Researcher: What is the starting design, and how does it sit? It is a nanobody against a relaxase/mobilization nuclease family protein from Cyanophyceae, with each chain numbered sequentially.

Target: MIGKIKKGKSFAGLTKYILEKEEAELLCTNLAGETPQDFYRQLAATCQLNPRVESPVSHISLSFAPGERPYQQQLQEIVEGTLLGMGFDNCLYFAATHNDRNHFHLHIAASRINIDGECVSDW

Starting nanobody: QVQLQESGGGLVQAGGSLRLSCAAAGRKIDKFIVGWFRQAPGKEREFVGTMFLNRALAYYADSVKGRFIISRDNAKNTVYLQMNSLKPEDTAVYYCAARDINRILSRGYDYWGQGTQVTVSS

Folding the sequences together gives this model.
Amino acid sequence: MIGKIKKGKSFAGLTKYILEKEEAELLCTNLAGETPQDFYRQLAATCQLNPRVESPVSHISLSFAPGERPYQQQLQEIVEGTLLGMGFDNCLYFAATHNDRNHFHLHIAASRINIDGECVSDW
Amino acid sequence: QVQLQESGGGLVQAGGSLRLSCAAAGRKIDKFIVGWFRQAPGKEREFVGTMFLNRALAYYADSVKGRFIISRDNAKNTVYLQMNSLKPEDTAVYYCAARDINRILSRGYDYWGQGTQVTVSS
């Protein structure tokens, strides 16, 4: 399992990238609603709590070894451990899976601005 | 564990207003994401709106945006849904639901109220 972490500025761009792929499956989220638009609008609303944050978008991607496919509960535990370990307490997020031929990918989109208006530190 | 109870439903004329309450017991609701949902007969349950700790983080379905307002009274451990300019298509059983913001292990909401009926006559 190999992880990448990127900051960004467009919640809409990231959400479209993750969820508009044919193989995308939503895994877990603390967002309300049903559509990608519902998701990125809620994530973007966090910017009102701390407008000084220049790159509020966090994209965490995890790639698994060929043939490795954790069970859904294991994937959810990985999401929890990743978010908590990186200081994303009380942050809005969604996670989805991509099944790319022999490789399984886990994508997490999170706001770096939590519901209290605090920004997750740079890593 | 948190228990939720909706109240304030009833019969109302089109164009009228109602305020629903979602009273919480067992735990303080200030650490939860609270959402409102509704289900009309023969239809799937649909999202209405949600409120986090700050009003800047309220989000509404397009069908109710500008007419419905979610508010919170942490001292009374209660969340409200103010419904204005009601239409016959707003007729449904309304549910409040709560989720711990750090609960990651599932999709959706963990705690649900019993529902309160709202009927909007033309």
């Amino acid at each position: 399992m190999i992880g990448k972490i990127k900051k960004g500025k467009s919640f809409a761009g990231l959400t479209k990238y993750i969820l508009e792929k044919e193989e995308a499956e939503l895994l877990c989220t603390n967002l309300a609603g049903e559509t990608p638009q519902d998701f990125y609008r809620q994530l973007a609303a966090t910017c009102q709590l701390n407008p000084r944050v220049e790159s509020p978008v966090s994209h965490i991607s995890l790639s698994f070894a060929p043939g490795e496919r954790p069970y859904q509960q294991q994937l959810q535990e990985i999401v929890e451990g990743t978010l908590l370990g990186m200081g994303f307490d009380n942050c809005l997020y969604f996670a989805a899976t991509h099944n790319d031929r022999n490789h399984f990918h886990l994508h997490i989109a999170a706001s770096r601005i939590n519901i209290d208006g605090e920004c997750v530190s740079d890593w | 564990q948190v228990q939720l109870q909706e109240s304030g439903g009833g019969l109302v004329q089109a164009g009228g207003s109602l305020r629903l309450s979602c009273a919480a017991a067992g735990r303080k609701i200030d650490k939860f994401i609270v959402g409102w949902f509704r289900q009309a007969p023969g239809k799937e349950r649909e999202f209405v709106g949600t409120m986090f700790l700050n009003r800047a983080l309220a989000y509404y379905a397009d069908s109710v945006k500008g007419r419905f307002i979610i508010s919170r009274d942490n001292a009374k451990n209660t969340v409200y849904l103010q419904m204005n300019s009601l239409k016959p298509e707003d007729t449904a059983v309304y549910y409040c639901a709560a989720r711990d913001i750090n609960r990651i292990l599932s999709r959706g909401y963990d705690y649900w109220g019993q529902g309160t009926q709202v009927t909007v006559s033309s």

Modeller: All structures and binding effects here are computed estimates, untested by experiment. In CDR2, L57 and Y59 lie along the target's helix from D38 to L49. Framework F47 covers the target's loop at A32 and G33, while CDR3 follows its strand around T29 and reaches a second helix at Q76 and E80.

Researcher: Call the best design so far the parent. If it acquires R to K at position 99 and I to T at position 104, which way does binding move?

Modeller: Probably nowhere; the prediction is about flat, so the parent stays. In CDR3, K99 still touches the target's N30 but lacks arginine's hydrogen bond to the T29 backbone. T104 trades contact with the target's V79 and L83 for a hydrogen bond to the Q76 backbone. Losses and gains may cancel.

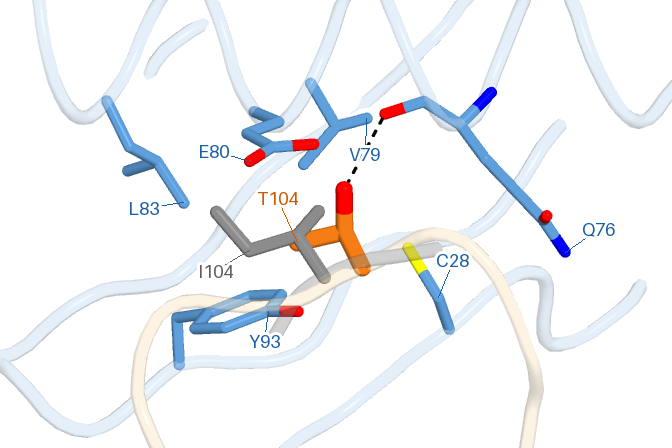
I to T at position 104 near the target's Q76, E80 and Y93, with the old side chain gray, the new one orange and target residues blue. The close-ups each come from a single predicted structure, whose polar contacts are dashed; the discussion ignores those that don't recur across predictions.

Researcher: With L to Y at position 53 and Y to D at position 59, would binding suffer?

Modeller: Yes, predicted binding suffers, and the variant has no reliable placement. The parent's L53 touches the target's I115, and Y59 hydrogen-bonds to D38 while lying against R41 and Q42. Aspartate removes that ring and brings negative charge near D38, a plausible cost, though the bulkier Y53 could also contribute.

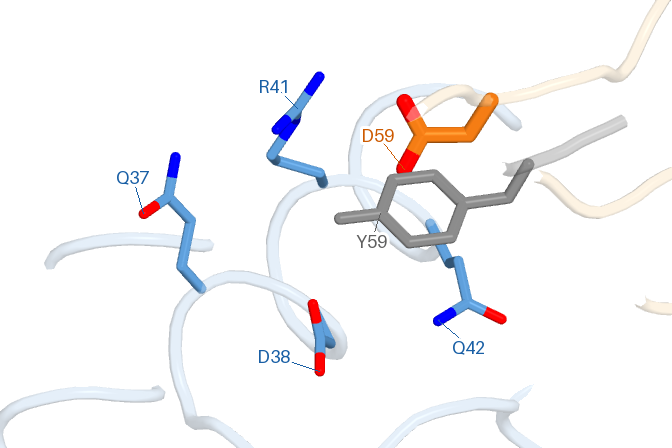
Y to D at position 59, with the target's D38, R41 and Q42.

Researcher: Where does a variant with I to R at position 104 and S to G at position 106 stand?

Modeller: Ahead in predicted binding, so it becomes the parent. R104 keeps contact with the target's E80, L83 and Y93 and adds hydrogen bonds to Y93 and the F88 backbone. S106 only grazed the target, whereas G106 bonds backbone to backbone with its T29. Arginine's reach and glycine's flexibility may both help.

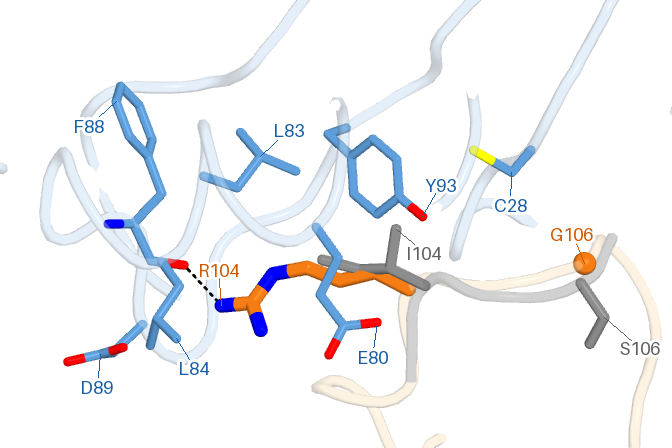
I to R at position 104 and S to G at position 106, with the target's E80, F88 and Y93.

Researcher: True or false: N to F at position 54 with R to K at position 104 would outperform the parent.

Modeller: False, it is predicted to do far worse, with no dependable pose. The parent's N54 just brushes the target's L49 and I115, where a ring may not fit. Lysine keeps the charge at 104 but may not reproduce arginine's bond to the target's F88 backbone. Either could be responsible.

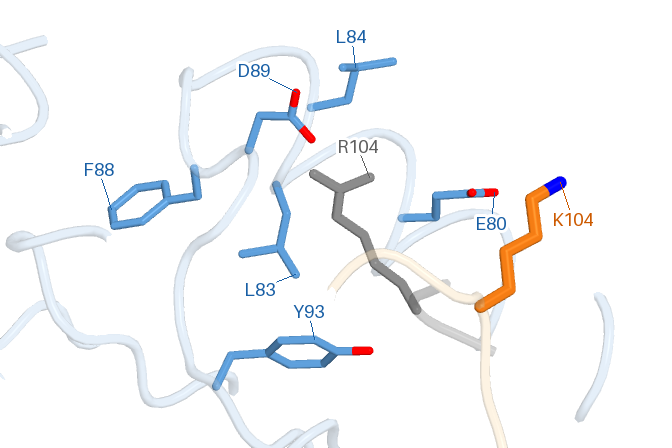
R to K at position 104, with the target's E80, F88 and Y93.

Researcher: Suppose the parent acquires F to Y at position 52 and L to Y at position 57. Which way does binding go?

Modeller: Sharply upward in the prediction, making this the parent. Y52 keeps phenylalanine's contacts with the target's Q42 and L92, and its hydroxyl allows a hydrogen bond to Q42. Y57 rests on the target's L49 and I115, giving up A45 and T46. The pose shifts: framework F37 meets the target's G33 and E34, while Y59 leaves D38. The gain may reflect this whole reseating.

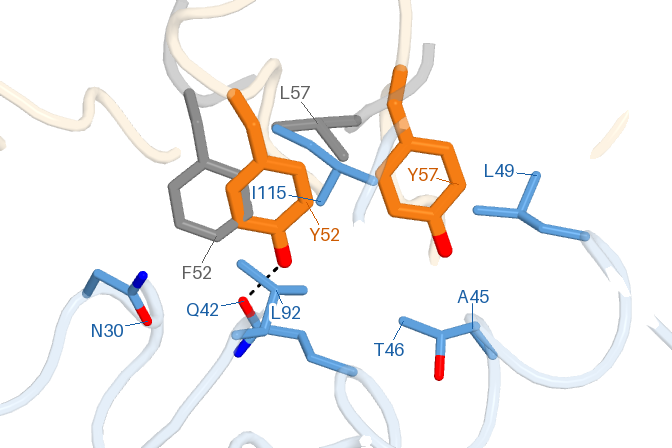
L to Y at position 57 and F to Y at position 52, with the target's Q42, L49, L92 and I115, the old binder overlaid on the new pose.

Researcher: Would I to H at position 33 with Y to V at position 52 hurt binding?

Modeller: Yes, severely, by prediction, and no trustworthy pose emerges. In CDR1, the parent's I33 lies against the target's N30 and A32, where histidine would be more polar. V52 can neither hydrogen-bond to the target's Q42 nor match the ring's coverage of L92. Both losses are plausible causes.

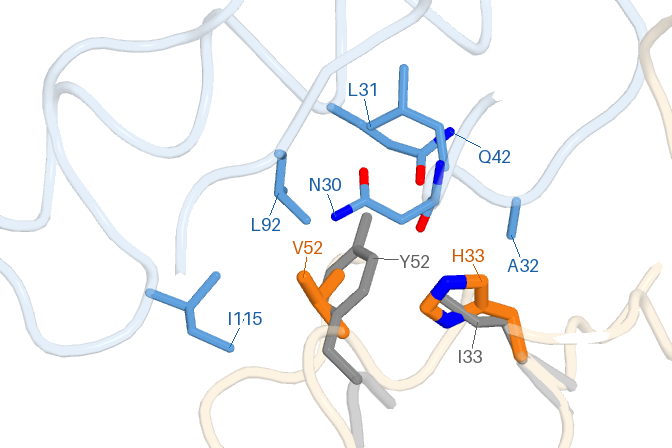
Y to V at position 52 and I to H at position 33 on the parent's pose, with the target's N30, A32, Q42 and L92.

Researcher: How does Y to I at position 57 with Y to T at position 59 compare with the parent?

Modeller: Far behind in modelled binding. I57 keeps the target's L49 but loses I115, and T59 keeps Q42 but loses R41 and A45. The pose shifts, pulling the binder's F37 off the target's loop. Short, branched side chains apparently cover this helix less well than rings.

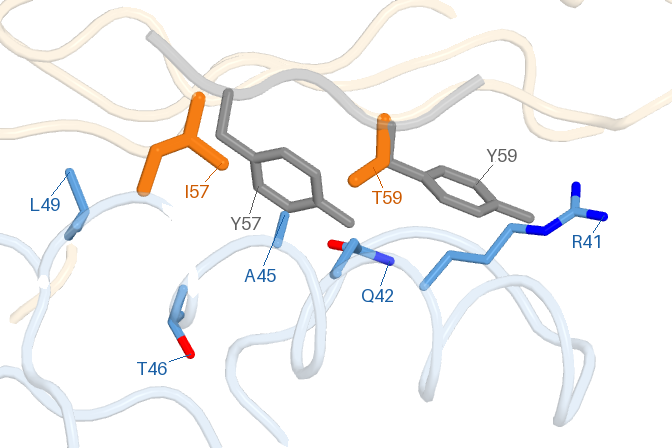
Y to I at position 57 and Y to T at position 59, with the target's R41, Q42, A45 and L49, the old binder overlaid on the new pose.

Researcher: True or false: Y to E at position 59 with R to Q at position 104 would beat the parent.

Modeller: False, predicted binding is much poorer and the placement is uncertain. In this parent, R104 forms a salt bridge with the target's E80, which neutral glutamine cannot make. E59 might pair with the target's R41, but it sacrifices the ring spanning R41, Q42 and A45.

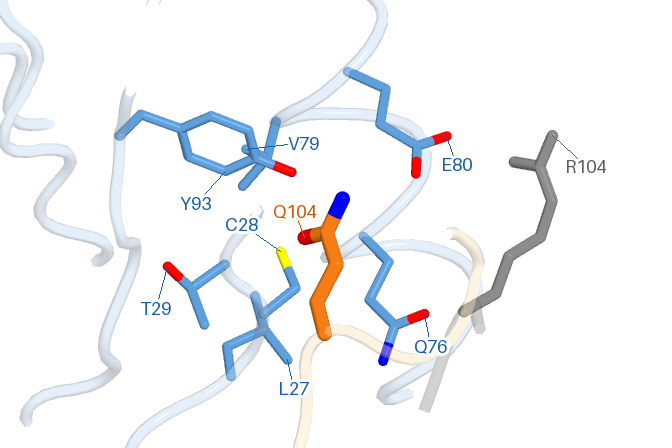
R to Q at position 104 on the parent's pose, with the target's Q76, E80 and Y93.

Researcher: Given N to A at position 54 and R to L at position 104, where does binding head?

Modeller: Steeply downward, in the model. A54 loses asparagine's contact with the target's I115. L104 nestles against the target's L83, L84 and Y93 but cannot form the E80 salt bridge. The pose shifts and the binder's F37 leaves the target's loop, so added hydrophobic contact seems insufficient compensation.

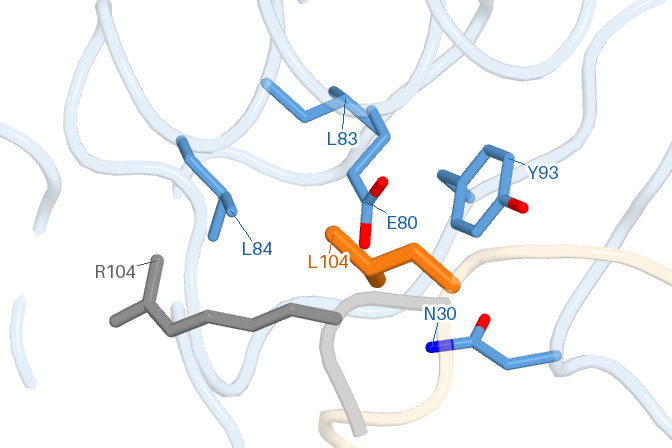
R to L at position 104, with the target's E80, L83, L84 and Y93, the old binder overlaid on the new pose.

Researcher: Would binding suffer from T to V at position 50 and G to N at position 106?

Modeller: Yes, the predicted loss is large. T50 in CDR2 sits against the target's A32, which V50 only skims. G106, now bonded to the target's L27 backbone, gives way to an asparagine that scarcely meets T29 and N30. The pose is different, perhaps because this stretch of CDR3 favors glycine's flexibility.

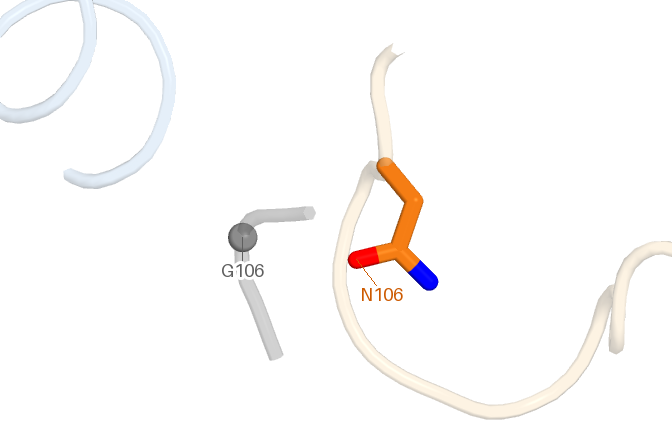
G to N at position 106, the old binder overlaid on the new pose, with no target residue close enough to draw.

Researcher: Where do I to L at position 101 and R to P at position 107 leave the design?

Modeller: Ahead in computed binding, and both carry forward. L101 meets the target's N30, whereas I101 has no lasting contact in the parent. P107 rests on the target's L26 and L27, where arginine only grazed L26. Its nonpolar ring plausibly suits those leucines and stiffens CDR3. The binder's Y57 and R99 also gain hydrogen bonds to the target's backbone at A45 and T29, though R99 loses one at G33.

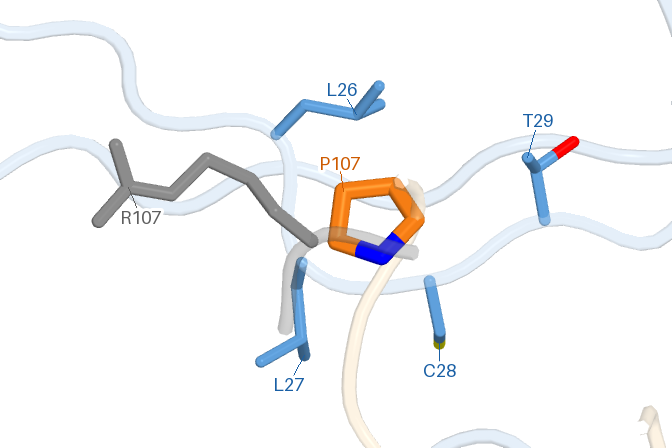
R to P at position 107, with the target's L26 and L27.

Researcher: True or false: K to T at position 28 with R to K at position 99 would outperform the parent.

Modeller: False, it is expected to fall far short, without a credible pose. K28 in CDR1 has no persistent target contact, whereas R99 hydrogen-bonds to the target's backbone at T29 and L31. That suggests lysine cannot bridge those sites as arginine's branched tip does.

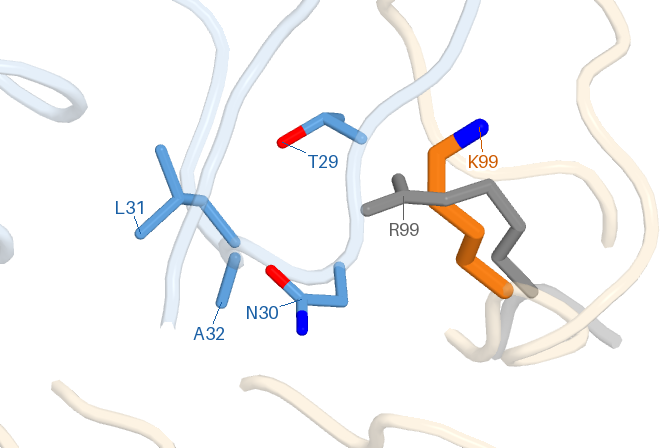
R to K at position 99 on the parent's pose, with the target's T29, N30 and L31.

Researcher: If the parent takes Y to S at position 52 and Y to E at position 57, which way does binding move?

Modeller: Far downward, by prediction, with no convincing placement. Serine is probably too short to replace Y52 against the target's Q42 and L92. Glutamate puts a charge where Y57 covers the target's hydrophobic L49 and I115.

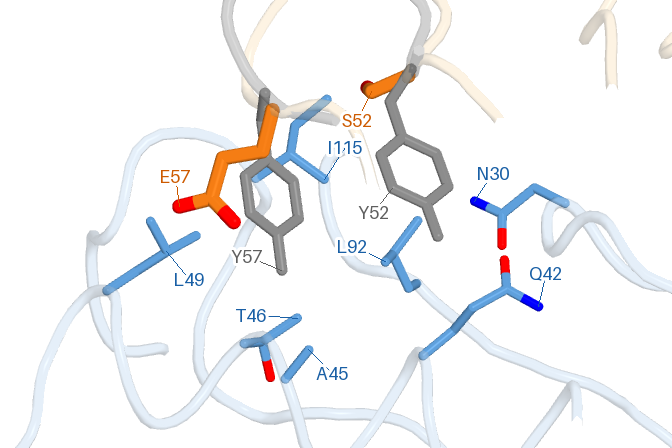
Y to E at position 57 and Y to S at position 52 on the parent's pose, with the target's Q42, L49, L92 and I115.

Researcher: Would A to G at position 56 with R to K at position 99 weaken binding?

Modeller: Yes, greatly, in the prediction, and the pose is again unreliable. A56 in CDR2 makes no regular target contact, though glycine could loosen the loop. K99 is the likelier cause, being shared with the position 28 variant. Its tolerance in the starting design suggests that R99 matters more once it bridges the target's T29 and L31.

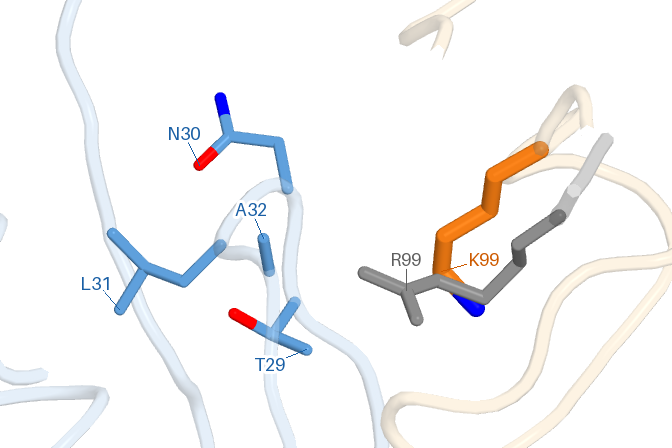
R to K at position 99, with the target's T29, L31 and A32.

Researcher: Where does I to L at position 29 with Y to M at position 109 stand?

Modeller: About level in predicted binding, so the parent stays. Neither residue at the binder's position 29 holds a target contact. In CDR3, M109 loses tyrosine's hydrogen bond to the target's G33 backbone but lies against A32 and G33. The binder's R99 swaps its T29 bond for one to G33, which may compensate.

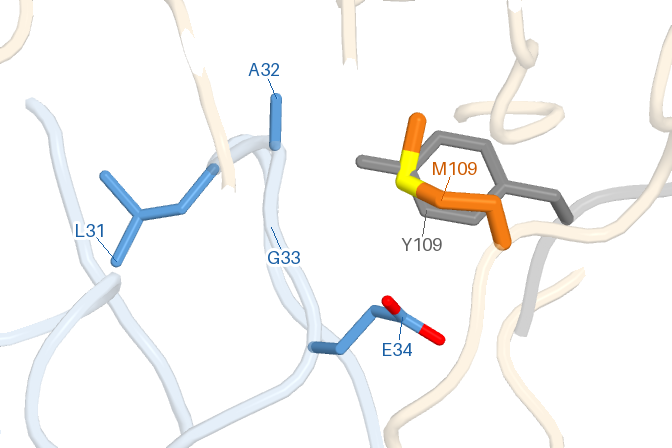
Y to M at position 109, with the target's A32, G33 and E34.

Researcher: True or false: G to L at position 106 with Y to H at position 109 would beat the parent.

Modeller: False, it is predicted to underperform. L106, like glycine in this parent, only brushes the target around L27 and Q72. H109 loses steady contact altogether, and the binder's Y57 loses its bond to the target's A45 backbone. R99 switches bonds as it does with M109, so lost coverage of G33 or reduced loop flexibility may explain the difference.

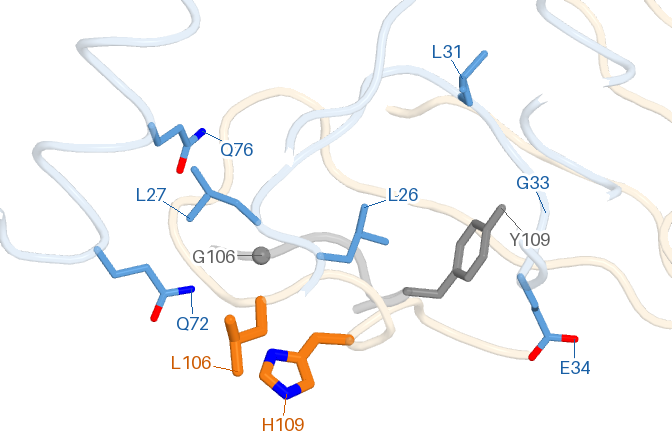
G to L at position 106 and Y to H at position 109, with the target's L27, G33 and Q72.

Researcher: Which design is best overall?

Modeller: The one carrying Y52, Y57, L101, R104, G106 and P107. It is predicted to bind far better than the start, with a confidently modelled interface.

Final nanobody: QVQLQESGGGLVQAGGSLRLSCAAAGRKIDKFIVGWFRQAPGKEREFVGTMYLNRAYAYYADSVKGRFIISRDNAKNTVYLQMNSLKPEDTAVYYCAARDLNRRLGPGYDYWGQGTQVTVSS

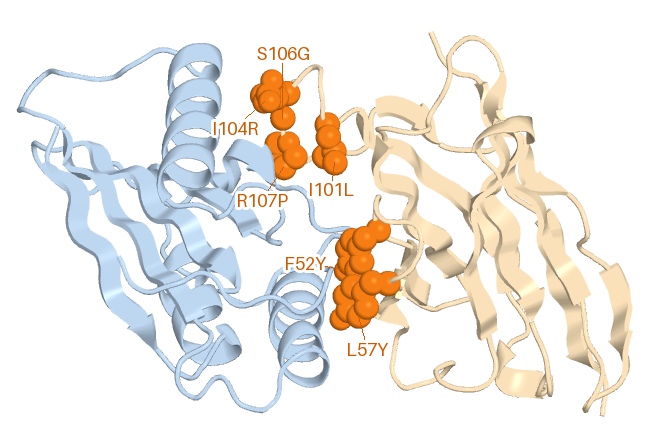
The final complex, target pale blue and binder pale orange, with side chains that differ from the start as orange spheres.

Researcher: What does this target want from a binder?

Modeller: Replacements came in pairs, so individual roles are inferred. The predictions favor tyrosines in CDR2: Y52 bonding to the target's Q42, Y57 covering L49 and I115, and Y59 lying along R41 to A45. In CDR3, they favor R99 for the target's backbone at T29 and L31, and R104 for its E80. They also favor flexible G106, with nonpolar L101 and P107 against the target's N30, L26 and L27. The target's A32 to E34 loop suits cover from the binder's I33, F37, F47 and tyrosine or methionine at 109.

They argue against small or acidic replacements for the CDR2 tyrosines, larger residues at 106, and treating lysine as interchangeable with arginine in this interface.